The target is a YhbY family RNA-binding protein from Methanomicrobiales.

Target sequence: MNNDIFRDSIQDLRPTVWIGKQGCTDTIVEEIVQQLEKKKVIKVKCLRNTDVDPEDLARKAGAELAGVRGRTMILVKKRKN

Starting binder: SLALVYRAFVEMIFNDGDKESIEKLIQELERSAKESNLTPKSRKLYQEAIKLGKKYQKIAERQGKLSADQLQDFAQNMYDILMELMSDAEANQ

Structure prediction before any mutation:
């Protein structure tokens, strides 16, 4: 718990959306769509042992995949066209 | 080139807007702003992007890196400028 709090205290740099063991649920995809409408650029971080395909998630959310580094991906709002 | 600018932008986001990554983004923007064949619109957009970058560079210099809210504001405003740059480049090809 104490070390978990310290690890979680990278809060100034937290991803906008976390994906846990449940994976890329419809609810998570809806949240990503809503966040991109407001923010245009978001970070998504997957917890360990999460089987999420970044390209598939971007497609489901109607987003562009700007990059992947480890368990973090950057999704951006698609340009019109 | 604009491709290198975009890579530096994404790197800045992965590095949470630390001062080094913002400096590298600004350097790439300044290099690209000096390319021949820029339209007047693209030249203005590059100057807007550089001005925005320098604003957040000052913040990161004081703090080491951007807060989550500062990074979000920087990233979304820079993204808008970069998309206009890409659109202008495509319109002139």
């Amino acid at each position: 718990m104490n070390n978990d709090i310290f690890r979680d205290s990278i809060q100034d740099l937290r991803p906008t959306v976390w994906i846990g063991k449940q994976g890329c649920t419809d609810t998570i995809v809806e949240e990503i769509v809503q966040q991109l409408e407001k923010k245009k650029v978001i970070k998504v971080k997957c917890l360990r042992n999460t089987d999420v395909d970044p390209e598939d998630l971007a497609r489901k959310a109607g987003a562009e995949l700007a990059g992947v580094r480890g368990r973090t991906m950057i999704l951006v709002k698609k340009r019109k066209n | 080139s604009l491709a290198l600018v975009y890579r530096a932008f994404v790197e800045m986001i992965f590095n949470d807007g630390d001062k080094e990554s913002i400096e590298k983004l600004i350097q790439e923007l300044e290099r690209s702003a000096k390319e021949s064949n820029l339209t007047p619109k693209s030249r203005k957009l590059y100057q807007e992007a550089i001005k925005l970058g320098k604003k957040y560079q000052k913040i990161a210099e004081r703090q080491g890196k951007l807060s989550a809210d500062q990074l979000q504001d920087f990233a979304q405003n820079m993204y808008d400028i970069l998309m206009e740059l890409m659109s202008d480049a495509e319109a002139n090809q």

Every structure and outcome here was computed, and none has been tested experimentally.

## Mutant 1: E11S and E90Y

Together, E11S and E90Y were predicted to impair binding. The binder's Glu11, in helix 1, and Glu90, in helix 4, had formed salt bridges with the target's Arg69 and Arg79, respectively. Both replacements were neutral, and the mutant could not be placed reliably, leaving each edit's share unknown.

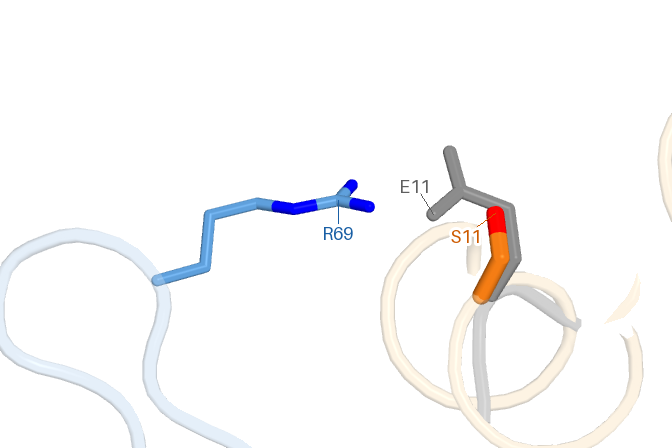
E11S beside the target's Arg69, with the old side chain gray, the new one orange and target residues blue. The close-ups each come from a single predicted structure, whose polar contacts are dashed; the text goes by what most predictions agree on, which may be fewer bonds.

## Mutant 2: I13V

With I13V, predicted affinity decreased sharply. Ile13, in binder helix 1, had rested against the target's Lys43 and Ile74 and made a backbone hydrogen bond to Lys43. No dependable complex emerged, and those contacts hardly explained so large an effect from removing one carbon.

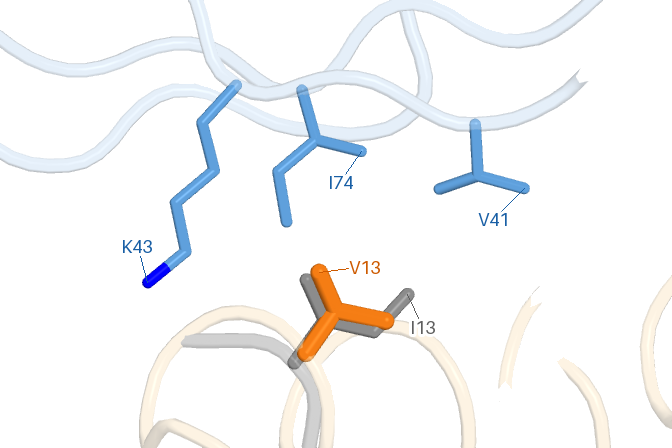
I13V with the target's Val41, Lys43 and Ile74.

## Mutant 3: I13K

I13K was expected to hurt badly, and its binding mode was uncertain. It put a positive charge where the binder's isoleucine had met the target's Ile74 and Lys43, probably a poor match for both a greasy surface and another lysine.

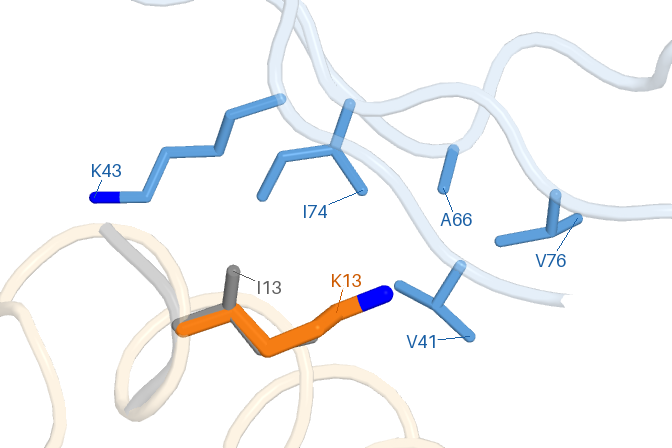
I13K overlaid on the earlier pose, near the target's Val41, Lys43 and Ile74.

## Mutant 4: E11L

The E11L mutant underperformed in silico. Leucine made no lasting target contact, so the salt bridge to the target's Arg69 disappeared. The binder's Asn15 gained a hydrogen bond to that arginine, and helix 4 contacts shifted, but this apparently did not make up for the charge pair.

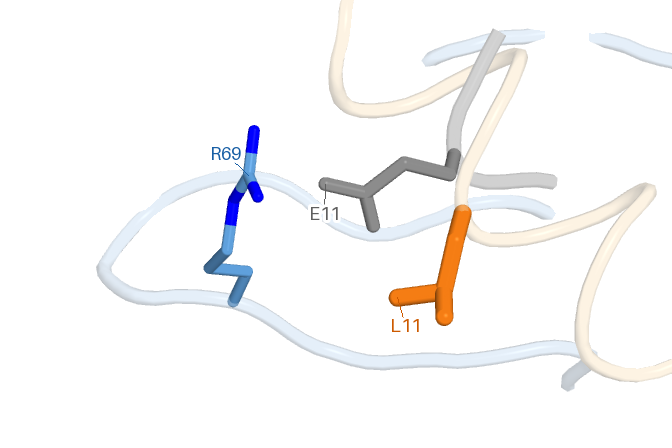
E11L beside the target's Arg69.

## Mutant 5: I13V and F14I

Combining I13V with F14I was predicted to diminish binding, though less than I13V alone. The binder's Phe14, in helix 1, had covered the target's Gly67, Val68, Arg69, Thr72 and Ile74. Isoleucine may cover that patch less well than a flat ring, but without a trustworthy structure the milder loss went unexplained.

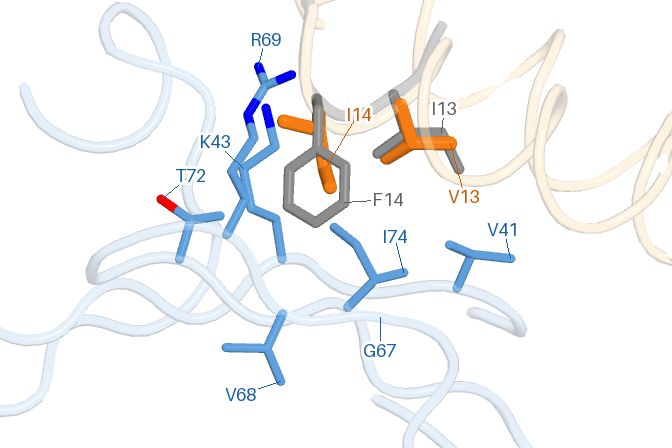
F14I and I13V with the target's Val41, Lys43, Gly67, Arg69 and Ile74.

## Mutant 6: E11V and A68W

Predicted affinity fell steeply with E11V and A68W. Valine removed the charge facing the target's Arg69, while tryptophan added bulk in binder helix 4, where Ala68 had only grazed the target's Gln11. The complex was poorly defined, and either edit could have been responsible.

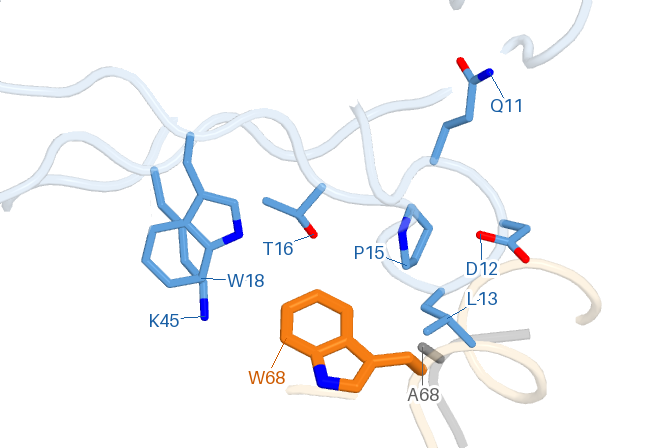
A68W near the target's Gln11, Asp12, Leu13 and Pro15.

## Mutant 7: S87D

S87D was predicted to improve binding. Ser87, in binder helix 4, had scarcely reached the target's Arg79, whereas aspartate formed a salt bridge with it. An exposed loop arginine suits an acidic partner, which probably explained the gain. This became the best design so far.

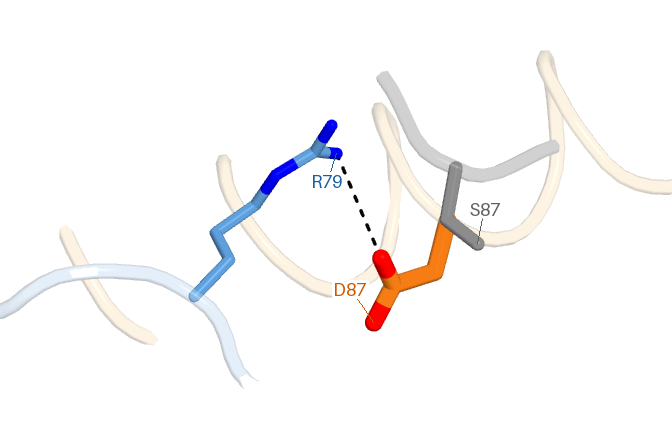
S87D beside the target's Arg79.

## Mutant 8: F14L and Q72K

The pair F14L and Q72K underperformed by a wide margin in silico, with no credible pose. Gln72, in binder helix 4, had touched the target's Pro15 and Lys39 and hydrogen-bonded to the backbone of Lys39 and Val41. Lysine may have been repelled there, but the binder also lost its Phe14 ring.

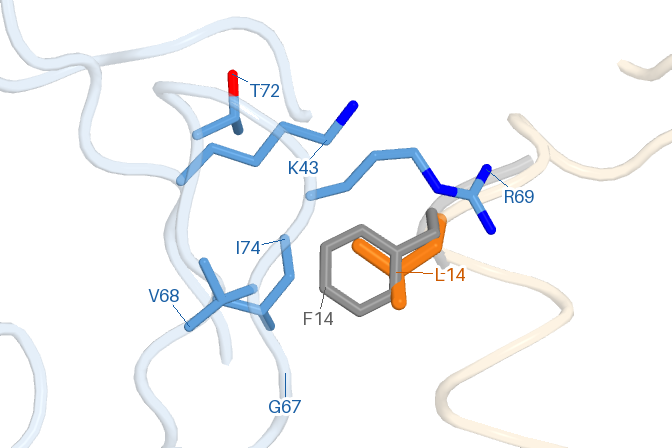
F14L with the target's Gly67, Val68, Arg69, Thr72 and Ile74.

## Mutant 9: A68I

A68I left predicted affinity essentially unchanged and was not kept. In the best design so far, Ala68 lay against the target's Pro15; isoleucine merely brushed the target's Asp12 and Arg14. The extra hydrophobic bulk seemed to find little to bury.

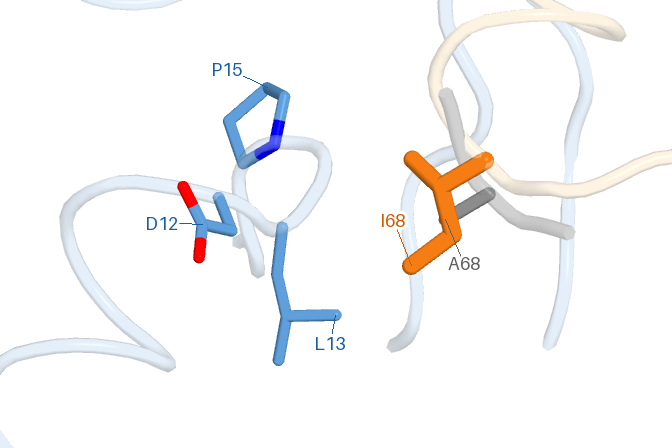
A68I near the target's Asp12, Leu13 and Pro15.

## Mutant 10: F14M and D80G

F14M with D80G was predicted to impair binding severely. Methionine kept the phenylalanine's packing partners and added a backbone hydrogen bond to the target's Arg69. Glycine, in binder helix 4, gave up Asp80's salt bridge to the target's Lys40, and hydrogen bonds shifted nearby. Glycine's tendency to loosen helices or methionine's flexibility could each have contributed.

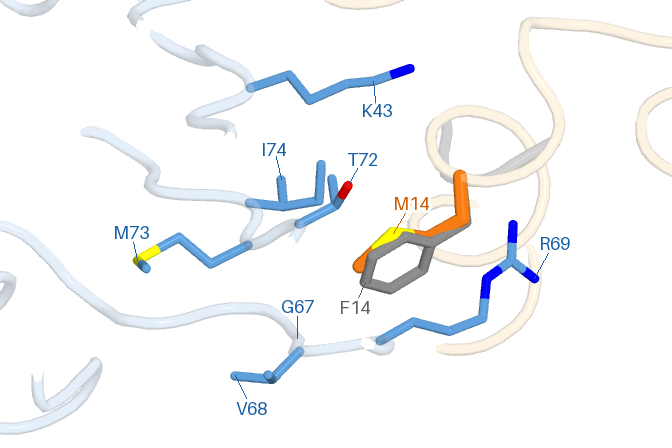
F14M with the target's Gly67, Val68, Arg69, Thr72 and Ile74.

## Mutant 11: Q76D and E90N

Predicted affinity increased with Q76D and E90N. Gln76, in binder helix 4, had only skimmed the target's Lys38 and Lys39. Aspartate settled against the target's Lys39 and Lys40 and hydrogen-bonded to the backbone of Lys40 and Val41, a plausible fit for a short acid among lysines.

Meanwhile, binder position 90 lost its salt bridge to the target's Arg79, and the binder's Gln72 lost a hydrogen bond. The edits were not tested separately, and both joined S87D in the best design so far.

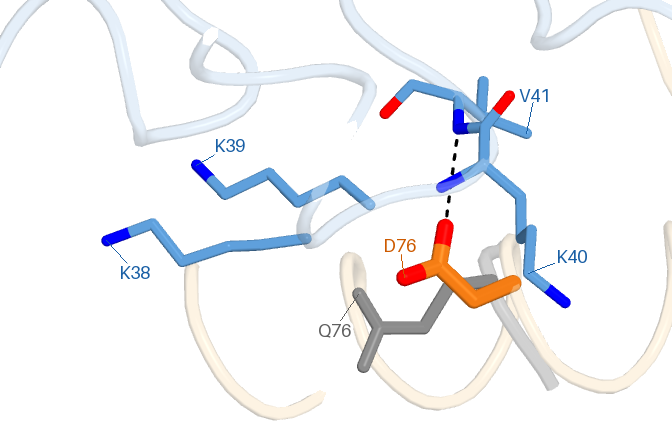
Q76D with the target's Lys38, Lys39, Lys40 and Val41.

## Mutant 12: E11W and M83W

E11W plus M83W was expected to hurt. The binder's Trp11 lay against the target's Arg69 but could not retain the salt bridge. In helix 4, Trp83 kept methionine's contact with the target's Arg79 and also reached Lys78. The added packing apparently fell short of replacing the charge pair, although the pairing obscured Trp83's own effect.

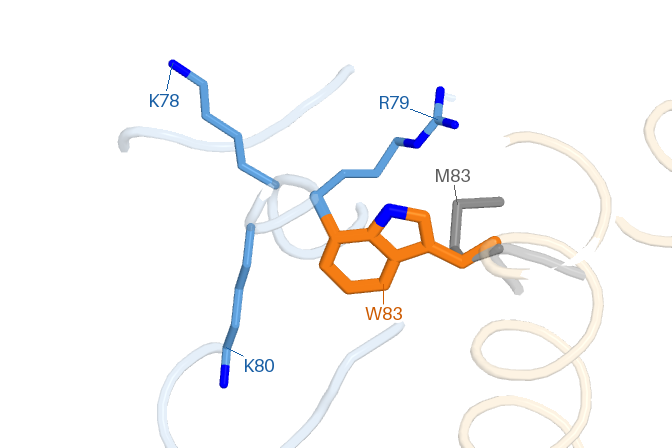
M83W with the target's Lys78, Arg79 and Lys80.

## Mutant 13: I13Y and D87N

Introducing I13Y and D87N was predicted to diminish binding greatly, and no reliable complex formed. Tyrosine may have been too large where the binder's Ile13 fitted against the target's Val41 and Ile74. At the same time, asparagine removed the charge paired with the target's Arg79.

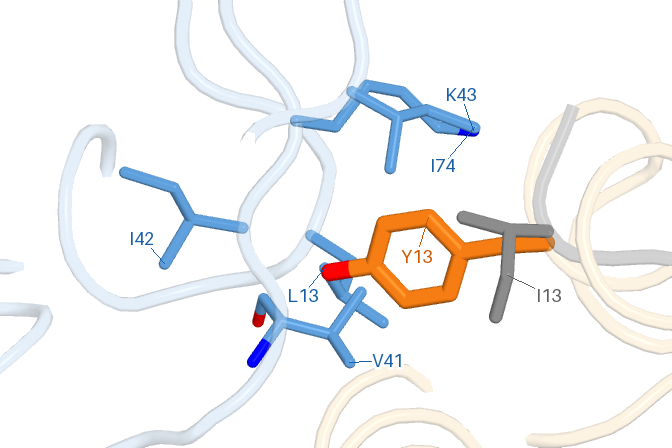
I13Y overlaid on the earlier pose, near the target's Val41, Lys43 and Ile74.

## Mutant 14: A75W and Y79V

A75W and Y79V together brought a large decrease in predicted affinity and an uncertain pose. In binder helix 4, Ala75 had sat against the target's Val41, while Tyr79 contacted the target's Lys40, Val41 and Val76 and hydrogen-bonded to the Lys77 backbone. Tryptophan probably crowded the first site, and valine lacked the reach and hydroxyl for the second.

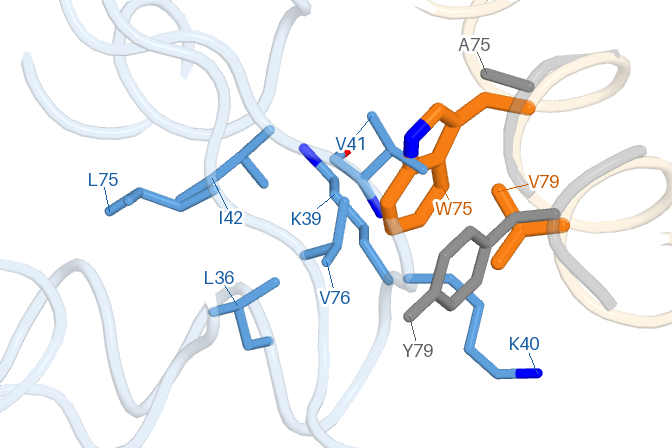
Y79V and A75W overlaid on the earlier pose, near the target's Lys40, Val41 and Val76.

## Mutant 15: K65Q and N90E

K65Q with N90E was predicted to boost binding. Lys65, in a binder loop, had been close to the target's like-charged Arg14; glutamine made no persistent contact. Restoring the binder's Glu90 recovered its salt bridge to the target's Arg79. Less repulsion, renewed attraction or both may have helped, and the pair entered the best design so far.

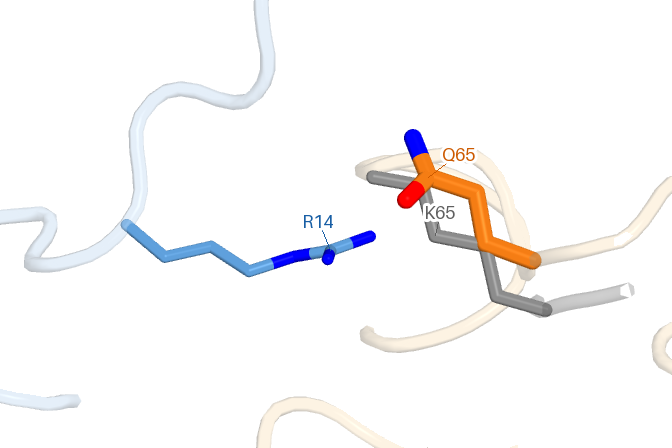
K65Q near the target's Arg14.

## Mutant 16: I13V and D80S

I13V and D80S were expected neither to help nor to hurt appreciably, and were left out. The binder's Val13 kept isoleucine's contacts with the target's Val41, Lys43 and Ile74. Ser80 replaced the salt bridge to the target's Lys40 with a hydrogen bond, suggesting that a neutral polar partner could suffice.

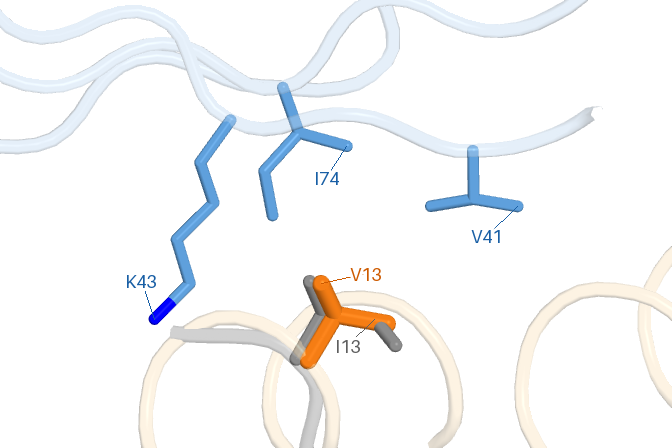
I13V with the target's Val41, Lys43 and Ile74.

## Mutant 17: I13V and S32A

With I13V and S32A, predicted affinity again held about level, so neither was adopted. Position 32, in binder helix 2, had no stable target contact before or after. The binder's Val13 lost packing against the target's Lys43 but kept the backbone hydrogen bond and its contacts with Val41 and Ile74. The improved interface perhaps tolerated valine better than the original had.

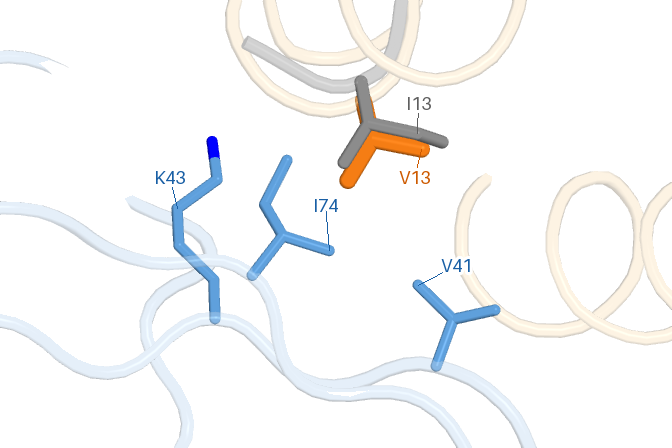
I13V beside the target's Val41, Lys43 and Ile74.

## What the target wants

The best design overall was mutant 15, carrying K65Q, Q76D and S87D, with Glu90 restored. It far outperformed the starting binder in silico, and its interface was predicted with confidence.

Final binder: SLALVYRAFVEMIFNDGDKESIEKLIQELERSAKESNLTPKSRKLYQEAIKLGKKYQKIAERQGQLSADQLQDFADNMYDILMELMDDAEANQ

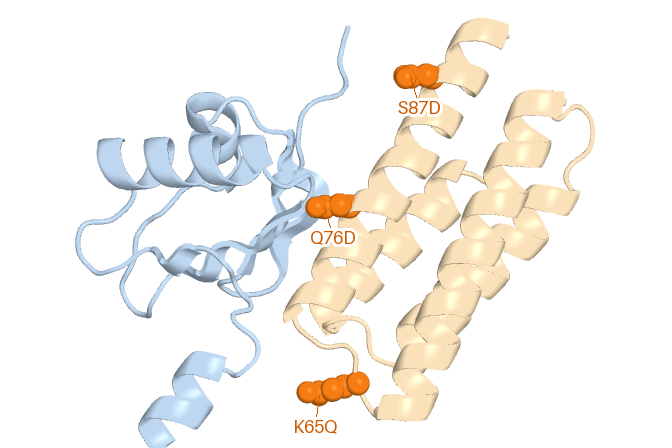
The final complex, with the target pale blue, the binder pale orange and side chains differing from the start as orange spheres.

The predictions favored a hydrophobic center on the target's strands. Binder position 13 suited a branched aliphatic residue against Val41 and Ile74, with isoleucine safer than valine. Phe14 covered the patch around the target's Gly67, while a small Ala75 and an aromatic Tyr79 shared the target's Val41. Evidence for these last three came only from paired edits.

Around that center, the predictions favored acids facing the target's basic residues: Glu11 for Arg69, Asp87 and Glu90 for Arg79, and Asp76 beside Lys39 and Lys40. The binder's Gln72 and Asp76 also supplied hydrogen bonds to the target backbone. Binder position 80 appeared to accept aspartate or serine, and position 65 did well with a neutral residue near the target's Arg14.

The predictions argued against removing the binder's Glu11 charge or placing lysine at 13. Less directly, they discouraged lysine at 65 or 72, bulky rings at 13, 68 or 75, glycine at 80, and giving up the rings at 14 and 79.